# Nanobody Mutants Against a Bacterial Peptidase S24/S26 Domain Protein

Target, a bacterial peptidase S24/S26A/S26B/S26C domain-containing protein: MRVNYSYFIKNIINNKDITVFSDENTTSMNPFIVGKVKLIVSNCRMSDLKIGDICVIIFDTGELVCHRIIFCSENQIVTKGDNGLHYDWATYKKDLVGKVKKIFYDSYYLDMENSRNCLLNIIMVVLSKLKITKKQYINLYQKIKNNIIFFLQKIITKLYKKSLIN

Starting nanobody, the first baseline, numbered sequentially from its first residue: QVQLQESGGGLVQAGGSLRLSCAAAGRITSSYVFGWFRQAPGKEREFVGTMSLEDGSTYYADSVKGRFIISRDNAKNTVYLQMNSLKPEDTAVYYCAAIRGELRLDRNIIYWGQGTQVTVSS

Folding the sequences together gives this model.
Amino acid sequence: MRVNYSYFIKNIINNKDITVFSDENTTSMNPFIVGKVKLIVSNCRMSDLKIGDICVIIFDTGELVCHRIIFCSENQIVTKGDNGLHYDWATYKKDLVGKVKKIFYDSYYLDMENSRNCLLNIIMVVLSKLKITKKQYINLYQKIKNNIIFFLQKIITKLYKKSLIN
Amino acid sequence: QVQLQESGGGLVQAGGSLRLSCAAAGRITSSYVFGWFRQAPGKEREFVGTMSLEDGSTYYADSVKGRFIISRDNAKNTVYLQMNSLKPEDTAVYYCAAIRGELRLDRNIIYWGQGTQVTVSS
């Protein structure tokens, strides 16, 4: 069933860019992506991806997930939600839906290929990686650090260049 | 809620033709993509082809290209699979499936029919 789901999705994306929607319950990219947004996702090769890019992938549970690339190689990427404490499992070509080009809010969108936004993506990788813990339990120091990082992520998010919707 | 019902399966001689129908009920919009899949005994369910309702575009597995044609009846909520030049290896239960083209993060529902048996005798 999961294999058939993947082929079905891949067929849809072969028709160029696709639209993927979030809702209020999707929090893994908070505070960068909050609430309802529209993602414009492009089919791409693994070689077209770079650290800091945002992509849509299929998890082994069958769900579509929008996460940030933390590591790239020829044959795999490793992603992480900006709000998460752990890396995702490695992603291979068969599980990649595509690269997020634009993120639409009600009155503006973010062009993820804009040079300022690309630079801010790198800063978000650094902040996101600082939240990673090897410990099974989070102590008070980790909680305080993660709150500070979350606040910094909110500040960086506000610096992204917004494009008006005509 | 989308409900799918396949029909038109049966026994056919190699080289023959058969047309499957997938009747859809429920809220179907032009954004939907329909697909045909098949499953032979002891094998995993495999992709056959898809059709976008929005623009009519189709895509086929290599094993059926040039032999199978997906079409629709604009007046009915029905998608067809025309199977020509049938081979014994086409013997399988054929399933209709549908998904909204407006994908969402988290889970996207794939609607499946119950299947219809196609048997190709040599």
């Amino acid at each position: 069933m999961r294999v058939n789901y993947s082929y079905f999705i891949k067929n849809i994306i072969n028709n160029k860019d696709i639209t993927v929607f979030s809702d209020e319950n999707t929090t893994s990219m908070n505070p960068f992506i909050v609430g309802k947004v529209k993602l414009i996702v492009s089919n791409c090769r693994m070689s077209d991806l770079k650290i800091g890019d945002i992509c849509v992938i299929i998890f082994d549970t069958g769900e579509l997930v929008c996460h940030r690339i933390i590591f790239c190689s020829e044959n795999q990427i490793v992603t992480k939600g900006d709000n998460g404490l752990h890396y995702d499992w490695a992603t291979y070509k068969k599980d990649l839906v595509g690269k997020v080009k634009k993120i639409f809010y009600d009155s503006y969108y973010l062009d993820m290929e804009n040079s300022r936004n690309c630079l801010l993506n790198i800063i978000m990788v650094v902040l996101s990686k600082l939240k990673i813990t090897k410990k099974q339990y989070i102590n008070l120091y980790q909680k305080i650090k993660n709150n500070i990082i979350f606040f910094l992520q909110k500040i960086i998010t506000k610096l992204y260049k917004k494009s008006l919707i005509n | 809620q989308v409900q799918l019902q396949e029909s038109g399966g049966g026994l056919v001689q190699a080289g023959g033709s058969l047309r499957l129908s997938c009747a859809a009920a429920g809220r179907i919009t032009s954004s939907y993509v329909f697909g045909w899949f098949r499953q032979a005994p002891g094998k995993e369910r495999e992709f056959v082809g898809t059709m976008s309702l929005e623009d009519g575009s189709t895509y086929y597995a290599d094993s059926v290209k040039g032999r199978f044609i997906i079409s629709r009846d604009n007046a009915k909520n029905t998608v067809y699979l025309q199977m020509n030049s049938l081979k014994p290896e086409d013997t399988a239960v054929y399933y209709c499936a549908a998904i909204r083209g407006e994908l969402r993060l988290d889970r996207n529902i794939i609607y499946w029919g119950q299947g219809t048996q196609v048997t190709v005798s040599s």

The structures and the effects described here were all computed, with each mutant judged at its modelled interface, and none of them was measured.

## 1. Ala98Ser

Ala98 sat in CDR3 of the nanobody, where its small side chain only grazed the target's Phe8. The mutation swapped it for a slightly larger, polar residue.

My guess is that Ala98Ser leaves predicted binding about unchanged. The baseline stayed as it was.

Ser98 kept the same light touch on Phe8. Elsewhere, the binder's Asp55 picked up a salt bridge with target Lys16. One small residue had replaced another at a spot with little contact, which probably explains the flat result.

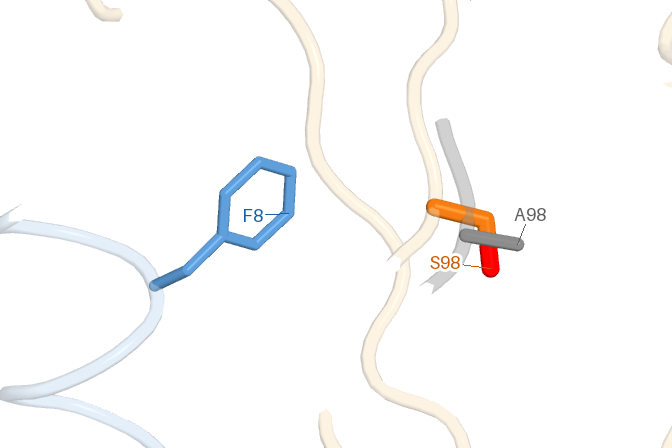
Ala98Ser beside target Phe8, with the old side chain in gray, the new one in orange and the target's residue in blue. These views use one predicted model apiece and draw its polar contacts as dashes; the text goes by what most predictions agree on, which may be fewer bonds.

## 2. Glu102Tyr + Leu105Lys

Both positions were in CDR3. Glu102 packed against target Phe21. Leu105 was buried among Val20, Ser22, Leu39, Leu64, Val65 and Cys66, and its backbone paired with that of Phe21.

Comment attached to Glu102Tyr + Leu105Lys: seems to hurt predicted binding badly. The baseline was kept.

The model could not place either new side chain reliably. A charged lysine was likely a poor match for so greasy a pocket, though the two mutations were not separated.

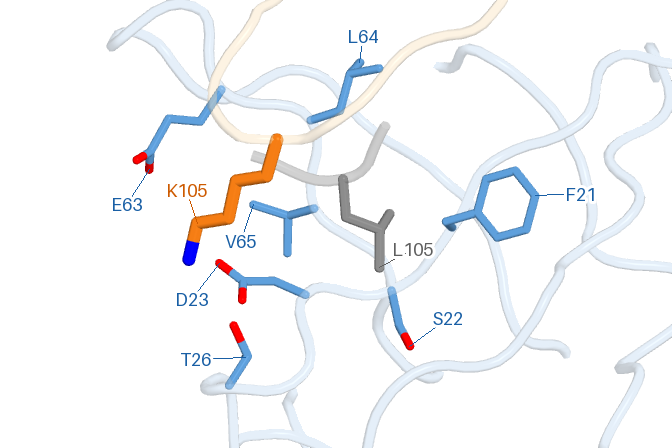
Leu105Lys, with target residues including Phe21, Leu64 and Val65.

## 3. Asp106Trp

Asp106, in CDR3, lay near target Glu63, a residue of the same negative charge. Its backbone hydrogen-bonded with the backbone of Leu64.

Checked Asp106Trp in silico; looks like a wash for predicted binding. The baseline did not change.

Trp106 kept the backbone bond, packed against Asp23 and Glu63, and gained a hydrogen bond to Thr26. The mutant therefore lost a like-charge clash and added contacts without any predicted benefit, which the contacts alone don't explain.

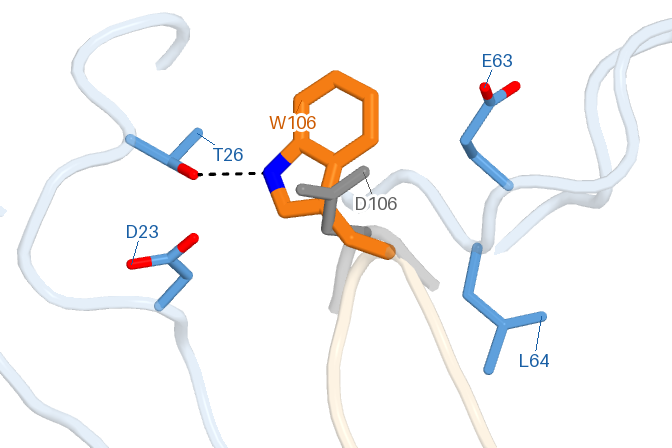
Asp106Trp, with target residues Asp23, Thr26, Glu63 and Leu64.

## 4. Gly101Met

Gly101, in CDR3, had no side chain to offer and just brushed target Thr19.

My guess is that Gly101Met strengthens predicted binding. This mutant became the new baseline.

Met101 packed against Ile12 and Ile18. Around it, the binder's Phe37 reached Tyr7, the backbone of Phe47 hydrogen-bonded to Tyr7, and Ser57 hydrogen-bonded to Lys16, while Leu103 lost Ile9. The likely reason is that a long, nonpolar side chain now covered nonpolar target surface that glycine had left bare.

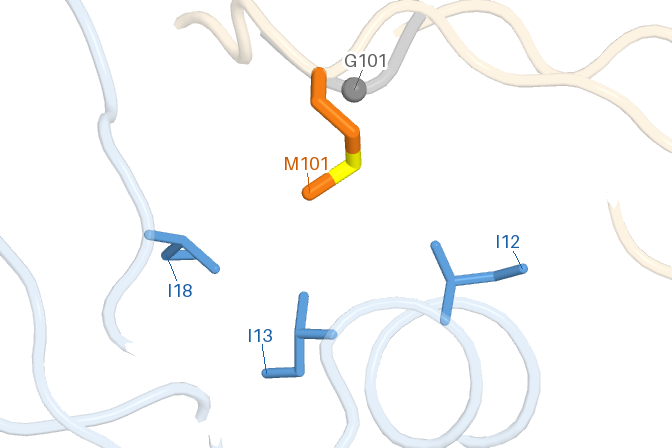
Gly101Met, with target residues Ile12, Ile13 and Ile18.

## 5. Tyr59Leu + Arg107Pro

Tyr59, in CDR2, packed against target Asn14. Arg107, in CDR3, made only slight contact with Thr61 and Glu63.

Comment attached to Tyr59Leu + Arg107Pro: seems to help predicted binding. The double mutant became the baseline.

The nanobody shifted on the target. Leu59 now packed against Asn15, and Pro107 against Thr61, Gly62 and Glu63. Ser31 gained Phe21, Val33 gained Phe8 and Phe37 gained Val3, but Phe47 let go of Tyr7 and Ala97 of Phe8. The fuller contact at 107 may have contributed, but the credit belongs to the pair.

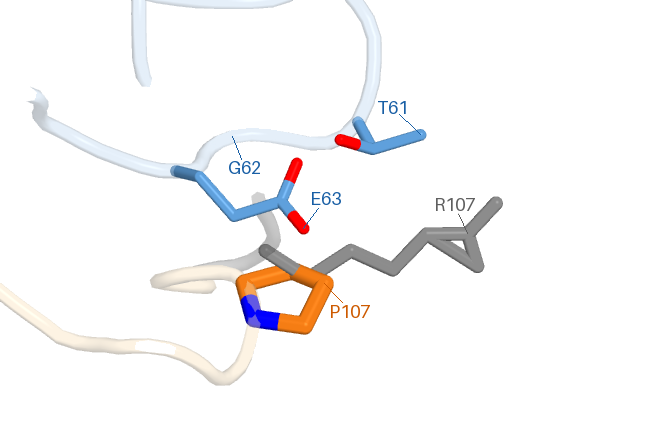
Arg107Pro, with target residues Thr61, Gly62 and Glu63 and the old binder laid onto the new pose.

## 6. Leu103Met

Leu103, in CDR3, was packed among target Val20, Ser22, Leu39, Leu64, Val65 and Cys66. Its backbone bonded with those of Phe21 and Asp23.

Checked Leu103Met in silico; looks like a severe binder downgrade, as predictions go. The baseline was retained.

No dependable placement emerged for Met103. Methionine is also nonpolar, so lost greasiness is not the answer. Its longer, unbranched shape may have suited this crowded site less well.

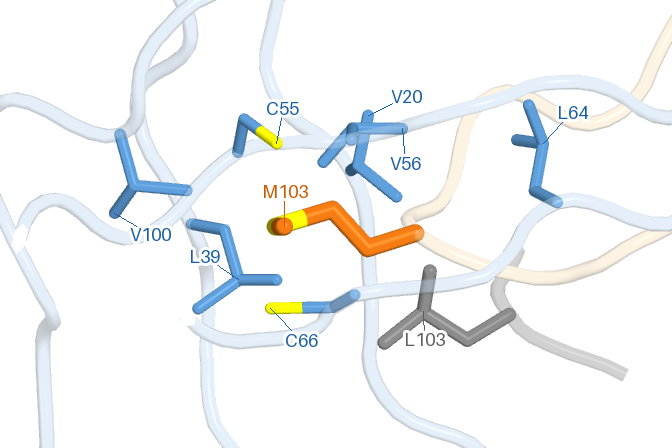
Leu103Met laid onto the earlier design's pose, with target residues including Val20, Leu39, Leu64 and Cys66.

## 7. Leu103Ile + Asp106Gly

Leu103 started from the same pocket and backbone bonds as in the previous mutant. Asp106 now made only faint contact with target Glu63.

My guess is that Leu103Ile + Asp106Gly weakens predicted binding by a wide margin. The baseline stood.

The pose moved. Ile103 kept Val20, Leu64 and the Phe21 backbone bond and added Ile12, but lost Ser22, Leu39, Val65, Cys66 and the bond to Asp23. Gly106 formed a backbone bond with Leu64. Thr50 gained Asn11, while Ser31 lost Phe21 and Glu44 lost its bond to the Met1 backbone. The thinner packing at 103 fits the drop, but does not show which mutation caused it.

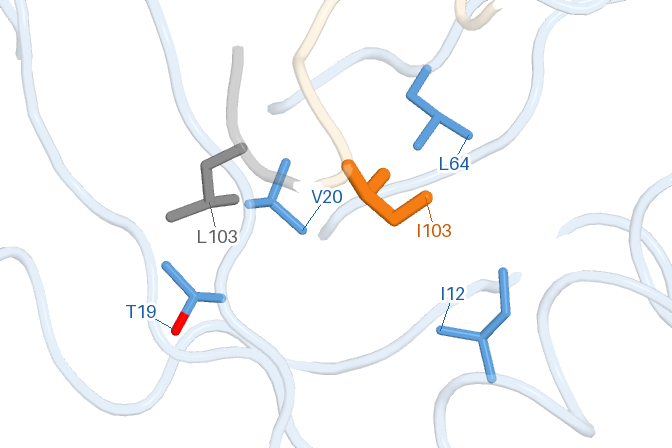
Leu103Ile, with target residues Ile12, Thr19, Val20 and Leu64 and the old binder laid onto the new pose.

## 8. Ser52Asp + Asp106Gly

Ser52, in CDR2, had no steady partner on the target. Asp106 again had its faint contact with Glu63.

Comment attached to Ser52Asp + Asp106Gly: seems to hurt predicted binding. The baseline held.

Asp52 formed a salt bridge with target Lys16, and Gly106 a backbone bond with Leu64. The pose shifted, however, costing Ser31 its packing on Phe21, Phe37 its packing on Val3, and Glu44 its bond to Met1. Those losses may have outweighed the new charge pair.

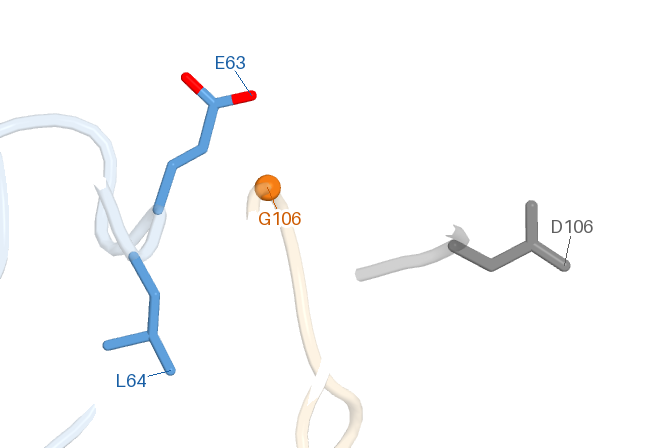
Asp106Gly, with target residues Glu63 and Leu64 and the old binder laid onto the new pose.

## 9. Ser52Asp + Leu103Ile

Ser52 was still without a steady contact, and Leu103 still filled its pocket.

Checked Ser52Asp + Leu103Ile in silico; looks like a binder upgrade, on prediction. This pair became the new baseline.

Asp52 bridged to Lys16. Ile103 kept Val20, Ser22, Leu64, Val65, Cys66 and both backbone bonds, giving up only Leu39. Val33 lost Phe8. Opposite charges meeting at Lys16 probably helped, with the nonpolar pocket still filled, though neither mutation was tested alone.

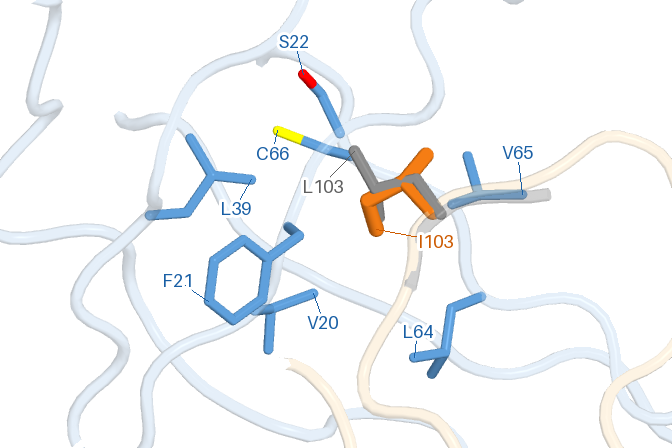
Leu103Ile, with target residues including Val20, Phe21, Leu64 and Val65.

## 10. Glu54Arg

Glu54, in CDR2, packed against target Phe21 and formed a salt bridge with Lys38.

My guess is that Glu54Arg weakens predicted binding severely. The baseline was unchanged.

Arg54 could not be placed with confidence. The mutation turned an attractive pairing with Lys38 into two positive charges, which is the likely trouble.

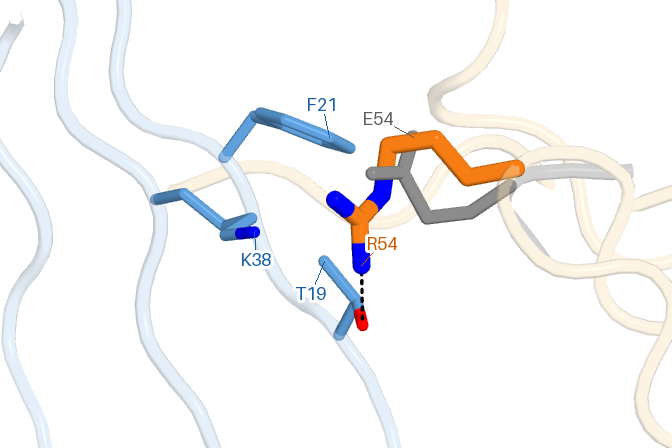
Glu54Arg, with target residues Thr19, Phe21 and Lys38.

## 11. Arg100Asp + Met101Gly

Both residues were in CDR3. Arg100 hydrogen-bonded to target Tyr5 through its own backbone. Met101 packed against Ile9 and Ile18, and its backbone bonded with that of Phe21.

Comment attached to Arg100Asp + Met101Gly: seems to hurt predicted binding greatly. The baseline remained.

Asp100 found no steady contact, and Gly101 only skimmed Ile12 and Thr19. In the shifted pose Val33 regained Phe8, but Ser31 lost Phe21 and Thr50 lost Ile12. Removing methionine's nonpolar bulk likely contributed, alongside whatever Arg100Asp did.

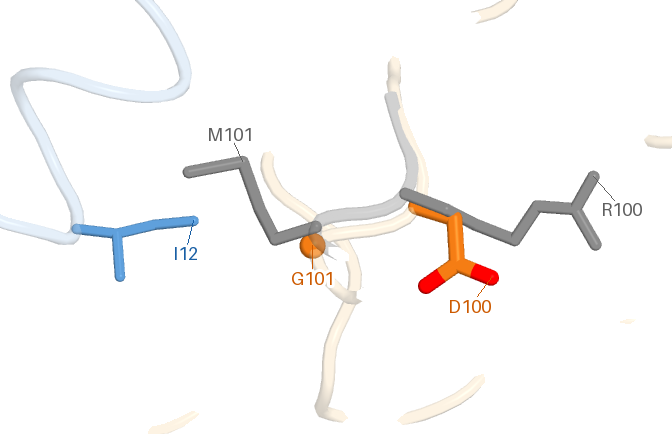
Met101Gly and Arg100Asp near target Ile12, with the old binder laid onto the new pose.

## 12. Ser31Asn + Asp106Gly

Ser31, in CDR1, packed against target Phe21. Asp106 lightly touched Glu63.

Checked Ser31Asn + Asp106Gly in silico; looks like a steep binder downgrade in predicted terms. The baseline was not replaced.

Asn31 held no steady contact, while Gly106 gained its backbone bond with Leu64. The pose shifted, and Glu54 also came away from Phe21. Loss of cover over that aromatic residue is a plausible cause, but the two mutations remain entangled.

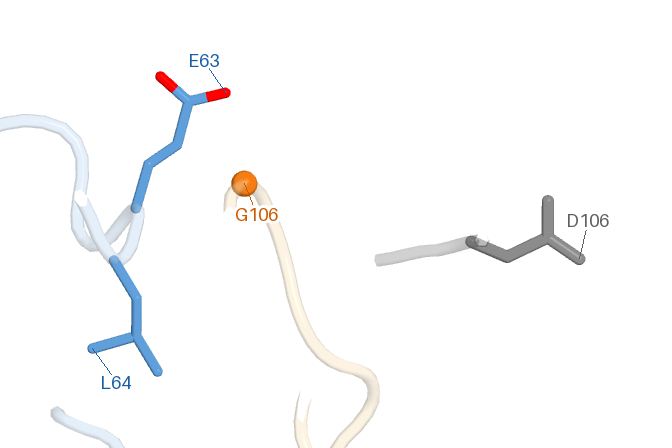
Asp106Gly, with target residues Glu63 and Leu64 and the old binder laid onto the new pose.

## 13. Ser31Leu + Val33Ala

These two CDR1 residues sat on nonpolar parts of the target, Ser31 on Phe21 and Val33 on Ile12.

My guess is that Ser31Leu + Val33Ala weakens predicted binding heavily. The baseline carried on.

Neither new residue had a trustworthy position. Val33Ala trimmed nonpolar bulk facing Ile12, while Ser31Leu added bulk near Phe21. Either change could have been at fault.

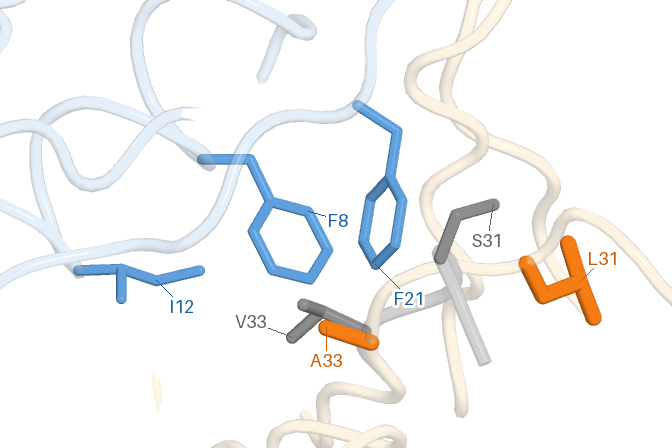
Val33Ala and Ser31Leu laid onto the earlier design's pose, with target residues Phe8, Ile12 and Phe21.

## 14. Arg100Asp + Asp106Gly

Arg100 offered its backbone bond to target Tyr5, and Asp106 its slight contact with Glu63.

Comment attached to Arg100Asp + Asp106Gly: seems to hurt predicted binding by a large amount. The baseline was left in place.

Asp100 had no steady contact, and Gly106 bonded through its backbone with Leu64. After a shift in pose, Leu105 gained Val20 and a backbone bond with Phe21, but Ser31 lost Phe21, Phe37 lost Val3 and Glu44 lost Met1. Those scattered losses may explain the fall, with no single mutation to blame.

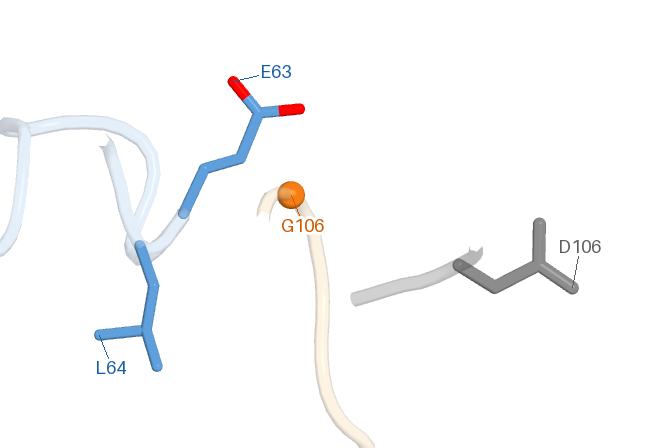
Asp106Gly, with target residues Glu63 and Leu64 and the old binder laid onto the new pose.

## 15. Phe34Ile + Ile110Leu

Phe34, in CDR1, lightly touched target Phe8. Ile110, in CDR3, packed against Val3, Asn4, Tyr5 and Phe8.

Checked Phe34Ile + Ile110Leu in silico; looks like a major binder downgrade, if the prediction holds. The baseline persisted.

Ile34 kept the light touch, and Leu110 lost only Tyr5. Val33 gained Phe8, while Leu105 lost Thr26. These modest changes don't account for so large a drop.

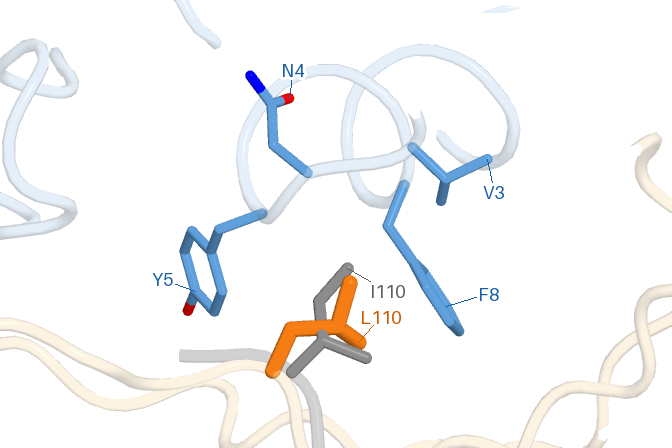
Ile110Leu, with target residues Val3, Asn4, Tyr5 and Phe8.

## 16. Arg104Tyr + Asn108Asp

In CDR3, Arg104 made slight contact with target Asp23, Thr26 and Leu64. Asn108 packed against Tyr5, and its backbone bonded with that of Gly62.

My guess is that Arg104Tyr + Asn108Asp weakens predicted binding drastically. The baseline was preserved.

The model gave no reliable position for either replacement. The pair removed a positive charge near Asp23 and added a negative one at 108, so charge may have mattered, but the mutations were not split.

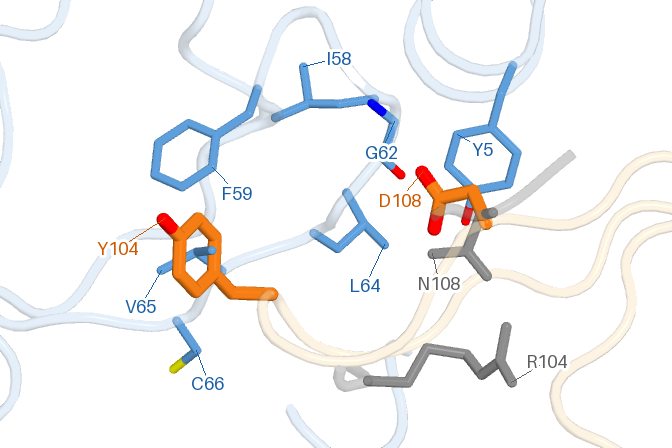
Arg104Tyr and Asn108Asp laid onto the earlier design's pose, with target residues including Tyr5, Gly62 and Leu64.

## 17. Ile109Leu

Ile109, in CDR3, barely met target Tyr5.

Comment attached to Ile109Leu: seems to hurt predicted binding very strongly. The baseline was kept once more.

Leu109 had no dependable placement. Both residues are nonpolar and similar in size, and the old contact was slight, so the contacts leave this result unexplained.

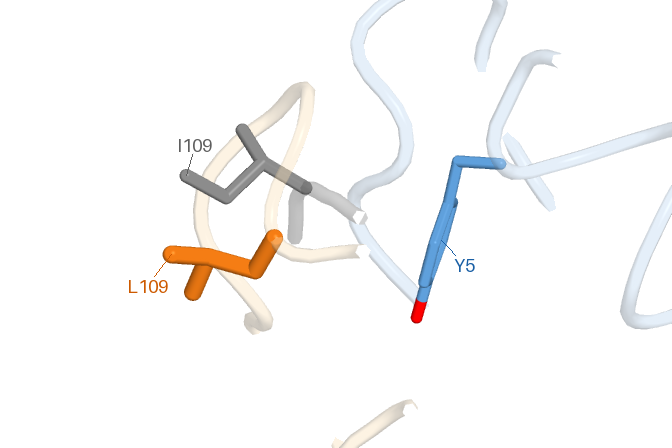
Ile109Leu beside target Tyr5.

## Final design

The best design was the mutant from trial 9, carrying Ser52Asp, Tyr59Leu, Gly101Met, Leu103Ile and Arg107Pro. It was predicted to be far better than the start, with moderate confidence in its modelled interface.

Final nanobody: QVQLQESGGGLVQAGGSLRLSCAAAGRITSSYVFGWFRQAPGKEREFVGTMDLEDGSTLYADSVKGRFIISRDNAKNTVYLQMNSLKPEDTAVYYCAAIRMEIRLDPNIIYWGQGTQVTVSS

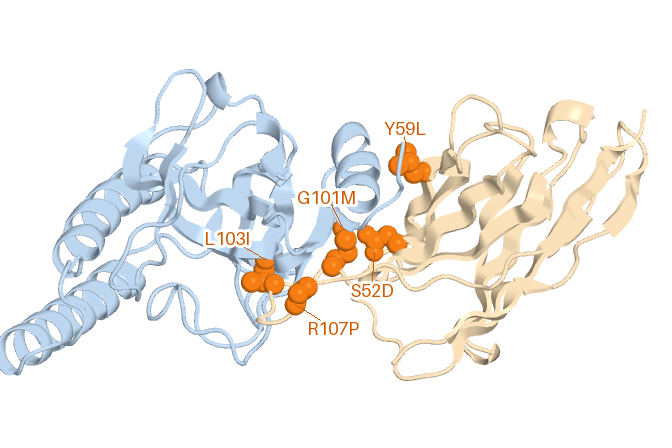
The whole final complex, with the target in pale blue, the binder in pale orange and the side chains that differ from the start as orange spheres.

## What this target wants from a binder

The predictions favor a nonpolar CDR3 core. Position 103 filled the pocket around Val20, Leu64, Val65 and Cys66 as leucine or, together with Ser52Asp, as isoleucine; methionine there fared far worse. Position 101 favored methionine over glycine against the target's isoleucines. Isoleucine was the safer choice at 109 and, less certainly, at 110, where the leucine swap was paired.

Charge mattered around the edge. Acidic residues suited the lysines: Glu54 faced Lys38, and Asp52 faced Lys16, though Asp52 succeeded only alongside Leu103Ile. Arginine at 54 is best avoided, and so, probably, is lysine at 105.

Leu59 and Pro107 were favored as a pair. Ser31, Val33, Arg100, Arg104 and Asn108 are best left alone, although their replacements were tested only in combinations. Position 106 tolerated tryptophan, whereas every mutant with glycine there did worse, always with a second mutation present.